How do you grip a protein surface where charged side chains sit right beside greasy ones? This site on an aromatic compound catabolic protein from Loigolactobacillus mixes the two across strands and loops, and a binder has to cover the hydrocarbon without leaving buried charges unpartnered. Our binder is a nanobody. Every structure and binding effect here is a computer prediction, not a measurement.

Target: MNLIEFLGIETVKQTAEQVVLRLPVTDQLKQPFGLVHGGINAVLAETAASLGANESARAWHKIAVGVDLEVHHLRAVQAGVLEATATPIHAGKTVQAWQVELTETTKQVVTASATVTLLLQKQARV

Starting nanobody: EVQLVESGGGVVQPGGSLRLSCAASGSISDNYIMAWYRQAPGKQRELVALIFSSGRTFSADSVKGRFTISRVNAKDTVYLQMNSLRPEDTALYYCYMDMYEDDRTVVYWGQGTLVTVSS

Computed backbone of the complex, before any changes:
Amino acid sequence: MNLIEFLGIETVKQTAEQVVLRLPVTDQLKQPFGLVHGGINAVLAETAASLGANESARAWHKIAVGVDLEVHHLRAVQAGVLEATATPIHAGKTVQAWQVELTETTKQVVTASATVTLLLQKQARV
Amino acid sequence: EVQLVESGGGVVQPGGSLRLSCAASGSISDNYIMAWYRQAPGKQRELVALIFSSGRTFSADSVKGRFTISRVNAKDTVYLQMNSLRPEDTALYYCYMDMYEDDRTVVYWGQGTLVTVSS
């Protein structure tokens, strides 16, 4: 079981222009005081951007590898559903930059924002 | 528009069982979450159990092994089977749906059905 399956992340949309992920807030995501651990925002942002970058990287026989991640944690979350929406800022053949906005859908509020930088690298095999 | 109608709430003794149902009507997309939330007096609304349109489910640790969310073959109705009920399960139970369509999430709530667990 990989990390994405373990956490319960579901992919809603996955294209080179947009990736949308959803993650129900369950007890396993929480830090000891009952708030979602801030690192969950990082996992969602990295995952969403990586999926999006790899949509175009595949056409160039490359794989996208994350090299920088900046997350602003804007609002604590105790319950609901987290939604990450990733869109490209720059989708080059060597470097891609993606922005990710995280919301809590039951209250319809922004909870975090992130920027992910990825390098596209040649895949040694298919 | 989507409307959610809950049923199945009532009064039950500790250790008893209830089955809640939520019927969704209206224009429902292929990509949705349906869920049960509950709110006891003076507490925040909390997730109880959730089902994705894919059929994947999650439930809160406090109800694992006792509550099961399920869906009929048609995607319009979900159930919450509640077994081994405890007084702390007393709450107003809400059906929740969100749908992704037209590049945004649209959220719906039912009016709630009351579950009371008391001797």
């Amino acid at each position: 079981m990989n990390l994405i399956e373990f956490l319960g992340i579901e992919t809603v949309k996955q294209t080179a222009e947009q990736v949308v992920l959803r993650l129900p807030v369950t007890d396993q995501l929480k830090q000891p005081f009952g708030l979602v651990h801030g690192g969950i925002n990082a996992v969602l942002a990295e995952t969403a951007a990586s999926l999006g970058a790899n949509e175009s990287a595949r056409a160039w026989h490359k794989i996208a590898v994350g090299v920088d991640l900046e997350v602003h944690h804007l609002r604590a979350v105790q319950a609901g559903v987290l939604e990450a929406t990733a869109t490209p800022i720059h989708a080059g053949k060597t470097v891609q930059a993606w922005q990710v906005e995280l919301t809590e859908t039951t209250k319809q509020v922004v909870t975090a924002s992130a920027t992910v930088t990825l390098l596209l690298q040649k895949q040694a095999r298919v | 528009e989507v409307q959610l109608v809950e049923s199945g709430g009532g009064v039950v003794q500790p250790g008893g069982s209830l089955r809640l149902s939520c019927a969704a009507s209206g224009s429902i997309s292929d990509n949705y979450i349906m869920a049960w939330y509950r709110q006891a007096p003076g507490k925040q609304r909390e997730l109880v159990a959730l089902i994705f349109s894919s059929g994947r489910t999650f439930s809160a640790d406090s109800v694992k092994g006792r509550f099961t969310i399920s869906r009929v073959n048609a995607k319009d109705t979900v159930y919450l089977q509640m077994n081994s009920l405890r007084p702390e399960d007393t709450a107003l139970y809400y059906c929740y749906m969100d749908m992704y369509e037209d590049d945004r999430t649209v959220v719906y709530w039912g009016q709630g059905t009351l579950v009371t667990v008391s001797s």

Numbering runs sequentially along each chain, without an antibody scheme, and residues are the nanobody's unless marked as the target's. Each step mutates the baseline, the best design so far.

## Step 1: I33L

Problem: I33, in CDR1, rests against target R22. Is the I33L variant predicted to be a stronger or weaker binder than the baseline?

Solution: Weaker, with no reliable binding geometry. Leucine only moves a branch of the side chain, so shape may matter here.

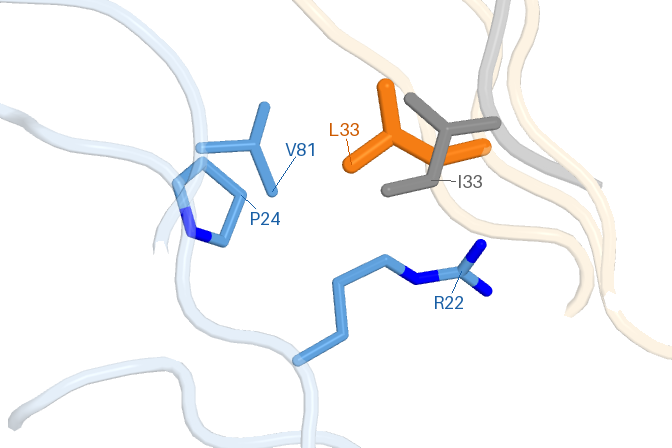
I33L near target R22, P24 and V81, with the old side chain gray, the new one orange and target residues blue. Dashes in these pictures mark polar contacts in a single prediction; the text follows the consensus of the predictions, so the two can differ.

## Step 2: Y32F+M99Q+V106I

Problem: Y32 (CDR1) and M99 (CDR3) graze target R22, while V106 (CDR3) has no steady contact. Does swapping in Y32F+M99Q+V106I change the predicted hold?

Solution: Yes, it holds better and becomes the baseline. F32 and Q99 still only brush target R22 and I106 finds no partner, so the contacts don't explain the gain or single out a mutation.

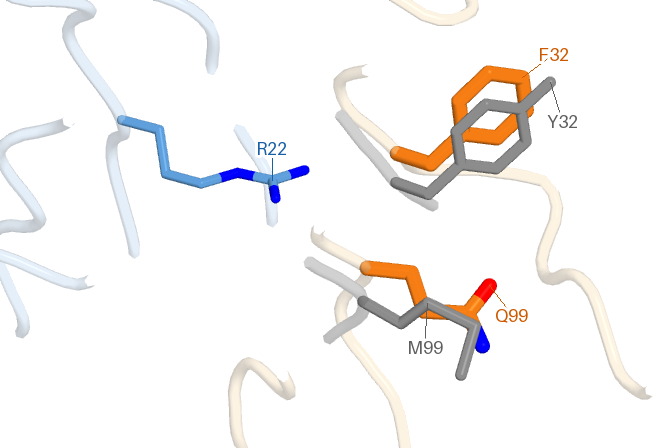
M99Q and Y32F beside target R22.

## Step 3: S29A+I33V+V107P

Problem: In CDR1, S29 has no steady contact and I33 meets target R22. In CDR3, V107 skims target T105 and Q108. Is S29A+I33V+V107P a good idea for binding?

Solution: A bad idea: predicted binding drops sharply, and the placement is uncertain. Valine shortens a contacting side chain and proline constrains the backbone, and either could contribute.

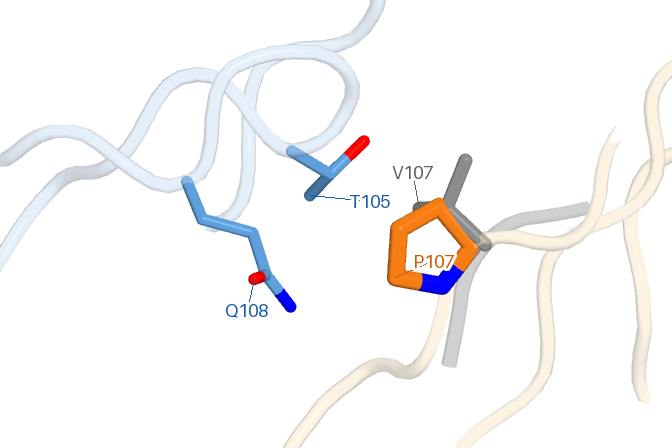
V107P beside target T105 and Q108.

## Step 4: R56S+F58Y+Y96D

Problem: In CDR2, R56 lies against target E5 and hydrogen-bonds to its backbone, while F58 touches target G8 and T26. Y96 (CDR3) contacts target V81 and T106 and hydrogen-bonds to target T105. Would R56S+F58Y+Y96D be a gain or a loss?

Solution: A large predicted loss, with no trustworthy pose. Removing a positive charge and adding a negative one may suit this fairly acidic site poorly.

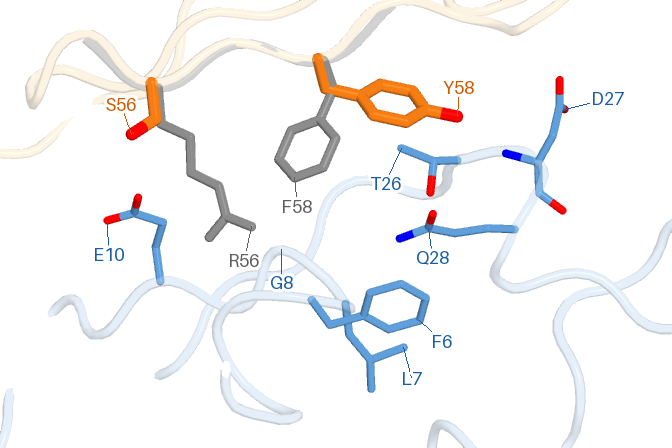
F58Y and R56S laid onto the baseline's pose, near target G8, E10 and T26.

## Step 5: D103G

Problem: D103, in CDR3, forms a salt bridge with target K13. Does D103G strengthen the hold?

Solution: No, predicted binding weakens and the pose becomes doubtful. Glycine cannot pair with lysine, and this baseline may rely on that pairing.

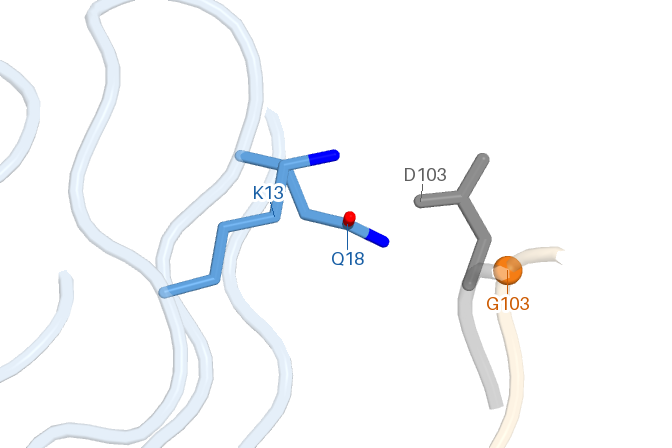
D103G near target K13 and Q18.

## Step 6: I33L+F52E

Problem: I33 touches target R22, and F52 (CDR2) leans on target E10 and P24. Is I33L+F52E favourable or unfavourable?

Solution: Unfavourable in the prediction, with no dependable placement. A glutamate near target E10 could be repelled, but I33L already loses alone, so the cost of F52E is unclear.

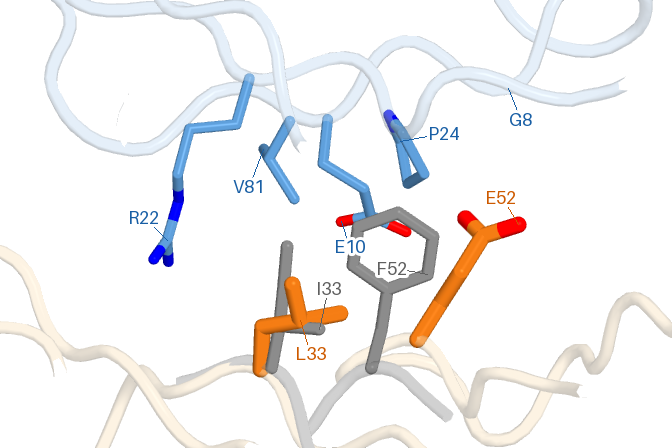
F52E and I33L laid onto the baseline's pose, near target E10, R22 and P24.

## Step 7: N31Y+Y100R+D103G

Problem: N31 (CDR1) touches target V12 and hydrogen-bonds to its backbone. Y100 (CDR3) covers target V12, K13 and V20 and hydrogen-bonds to target Q18, while D103 pairs with target K13. Is the N31Y+Y100R+D103G variant a stronger or weaker binder?

Solution: Weaker by prediction, and its geometry is unresolved. Arginine seems a poor match for valines and a lysine, though D103G alone could account for the drop.

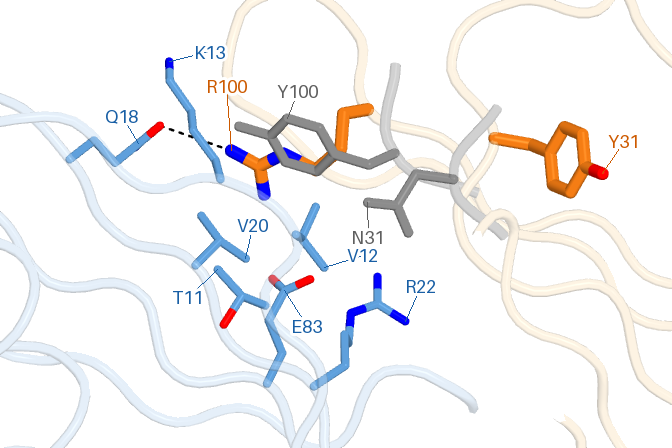
Y100R and N31Y near target V12, K13, Q18 and V20.

## Step 8: S54F+R56F+F58Y

Problem: In CDR2, S54 hydrogen-bonds to target E10, R56 bonds to the backbone of target E5, and F58 meets target G8 and T26. Does S54F+R56F+F58Y change the hold?

Solution: Yes, the modelled hold is much weaker, with no credible pose. Phenylalanines cannot replace those hydrogen bonds and may crowd the loop, although the three mutations aren't separated.

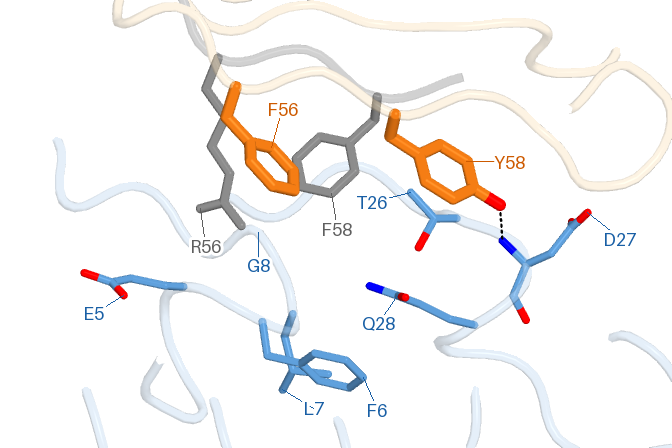
F58Y and R56F near target E5, G8 and T26.

## Step 9: R56K

Problem: R56 sits against target E5 and bonds to its backbone. Is R56K a good idea or a bad one?

Solution: Neither, really. Predicted binding holds steady, and the baseline stays. K56 gives up the packing but keeps the hydrogen bond, suggesting that a long, positive donor is enough.

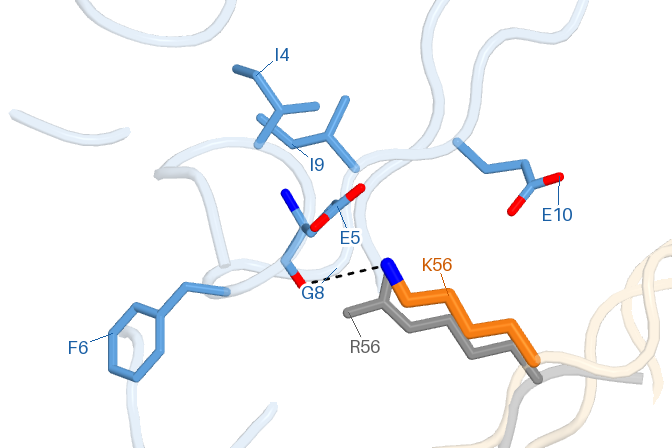
R56K near target E5, G8 and E10.

## Step 10: Y100F

Problem: Y100 spans target V12, K13 and V20, with a hydrogen bond to target Q18. Would Y100F be a gain or a loss?

Solution: Neither, in the prediction, so the baseline stands. F100 loses the hydrogen bond and keeps the packing. The ring apparently matters more than its hydroxyl.

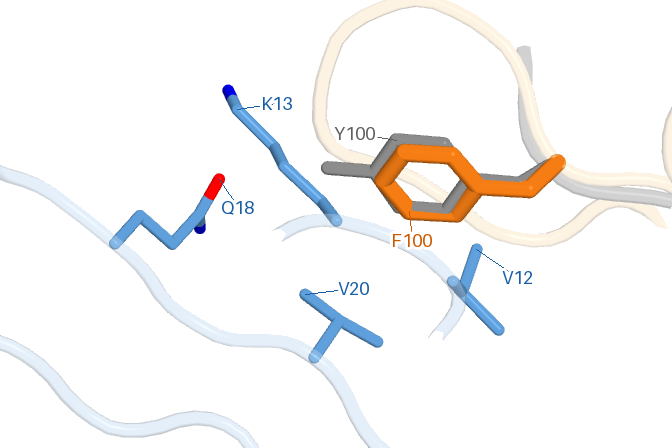
Y100F among target V12, K13, Q18 and V20.

## Step 11: I33M+Y100F

Problem: I33 still contacts target R22, and Y100 still covers the patch around target V20. Does I33M+Y100F strengthen the hold?

Solution: Yes, predicted binding improves, and this becomes the baseline. M33 reaches target V81, and F100 lies against target V12, K13, Q18 and V20, although R56 loses its bond to target E5. Since Y100F alone is neutral, methionine probably makes the difference, at least alongside F100. Its flexible, unbranched chain may reach where isoleucine, leucine and valine cannot.

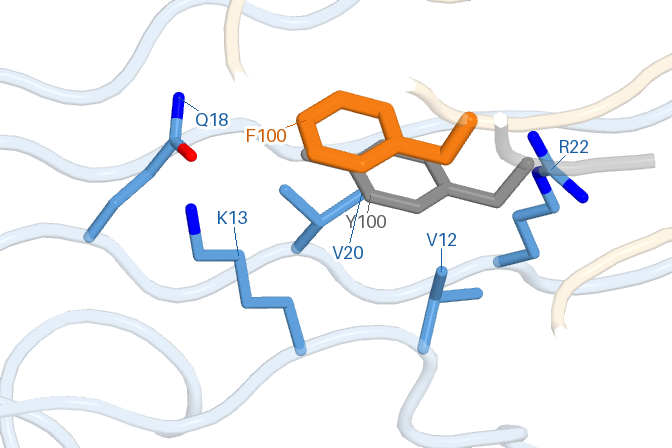
Y100F beside target V12, K13, Q18, V20 and R22.

## Step 12: S54G+D98E+F100L

Problem: S54 bonds to target E10, D98 (CDR3) makes a salt bridge with target R22, and F100 covers the patch around target V20. Is S54G+D98E+F100L favourable or unfavourable?

Solution: Strongly unfavourable as computed, with no settled pose. A lost hydroxyl, a longer acid and a missing ring are all plausible causes.

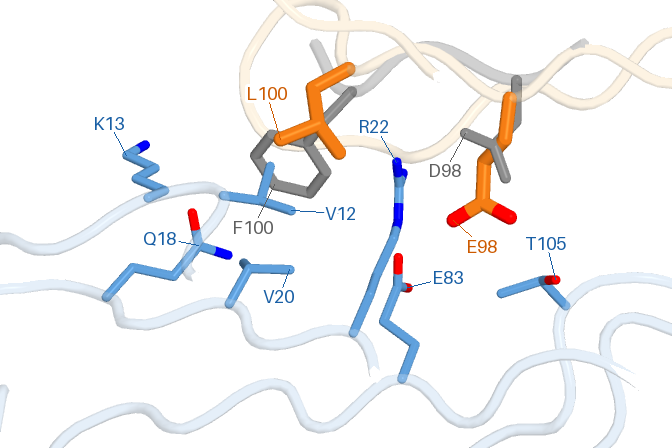
D98E and F100L laid onto the baseline's pose, near target V12, V20 and R22.

## Step 13: D103G

Problem: In the current baseline, D103 has no steady target contact. Is the D103G variant a stronger or weaker binder?

Solution: Much stronger by prediction, and it becomes the baseline. G103 only grazes target Q18, which hardly explains the gain. In step 5 this mutation removed a salt bridge. Now there is none to lose, and glycine may relax the loop or remove an unpartnered charge.

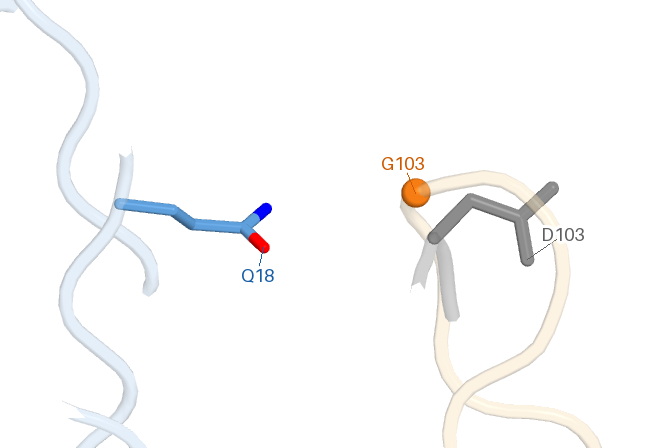
D103G beside target Q18.

## Step 14: T57I+Y96T+V107G

Problem: T57 (CDR2) has no steady contact, Y96 hydrogen-bonds to target T105, and V107 brushes target T105 and Q108. Does T57I+Y96T+V107G change the hold?

Solution: Yes, the predicted hold loosens. None of the new residues makes steady contact. L47, F52 and F58 pick up target G80, V12 and V25, respectively, while M33 loses target V81 and F100 loses target K13 and Q18. The nanobody seems to have shifted.

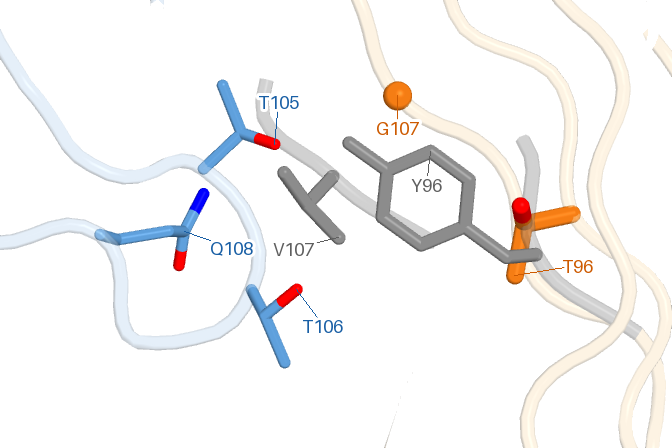
Y96T and V107G near target T105, T106 and Q108.

## Step 15: Y96T

Problem: Y96 hydrogen-bonds to target T105. Is Y96T by itself a good idea or a bad one?

Solution: Neither. Predicted binding is about level, and the baseline stays. T96 makes no steady contact, and M33, F100 and W109 lose touch with target V81, Q18 and T106, respectively. New packing of F100 against target V12 and nanobody T105 against target E83 may compensate. The previous loss therefore probably involves T57I or V107G.

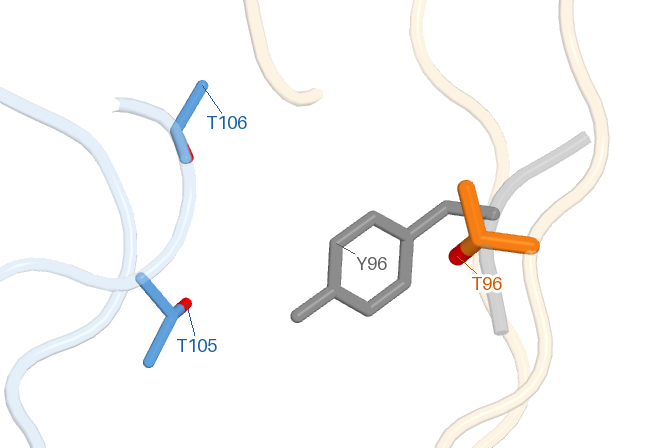
Y96T near target T105 and T106.

## Step 16: S54T

Problem: S54 donates a hydrogen bond to target E10. Would S54T be a gain or a loss?

Solution: A large predicted loss. T54 keeps the hydrogen bond, so the contacts don't explain it. The extra methyl may disturb the shape of CDR2.

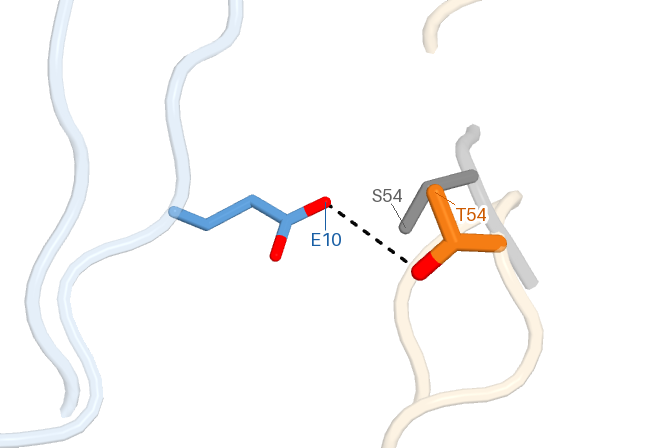
S54T beside target E10.

## What this target wants

The best design comes from step 13 and carries Y32F+I33M+M99Q+Y100F+D103G+V106I. It is predicted to bind far better than the start, with a confidently modelled interface.

Final nanobody: EVQLVESGGGVVQPGGSLRLSCAASGSISDNFMMAWYRQAPGKQRELVALIFSSGRTFSADSVKGRFTISRVNAKDTVYLQMNSLRPEDTALYYCYMDQFEDGRTIVYWGQGTLVTVSS

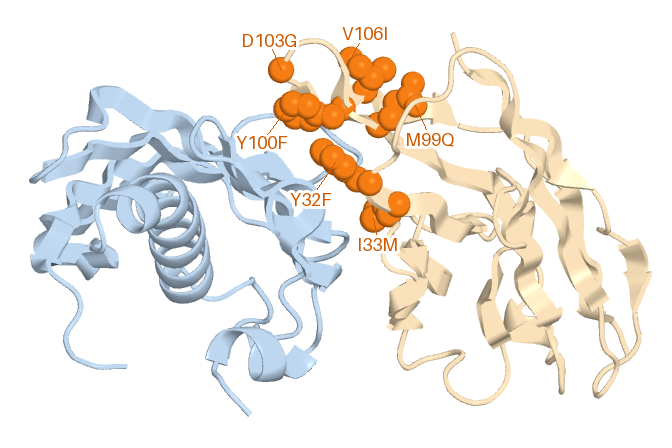
The final complex, with the target pale blue, the nanobody pale orange and side chains that differ from the start as orange spheres.

The predictions favor hydrophobic cover across the target's strands and neighbouring loops. Position 33 does best with methionine reaching target V81, and position 100 with an aromatic ring over target K13, Q18 and V20, hydroxyl optional. In the final model, F32 covers target V12, V20 and R22, while L50, F52 and F58 gather around target P24, and Y37 and W109 meet target T106. Most of these are never tested alone.

Polar partners complete the modelled interface: serine at 54 and a long, positive side chain at 56 for target E10, D98 for target R22, and nanobody T105 for target E83. The hydrogen bond from Y96 looks dispensable.

The predictions argue against leucine at 33, threonine at 54, and combinations that strip several polar partners at once. They favor glycine at 103 only in the background with M33 and F100, where the aspartate has lost its salt bridge, so check what a charge is doing in the current design before removing it.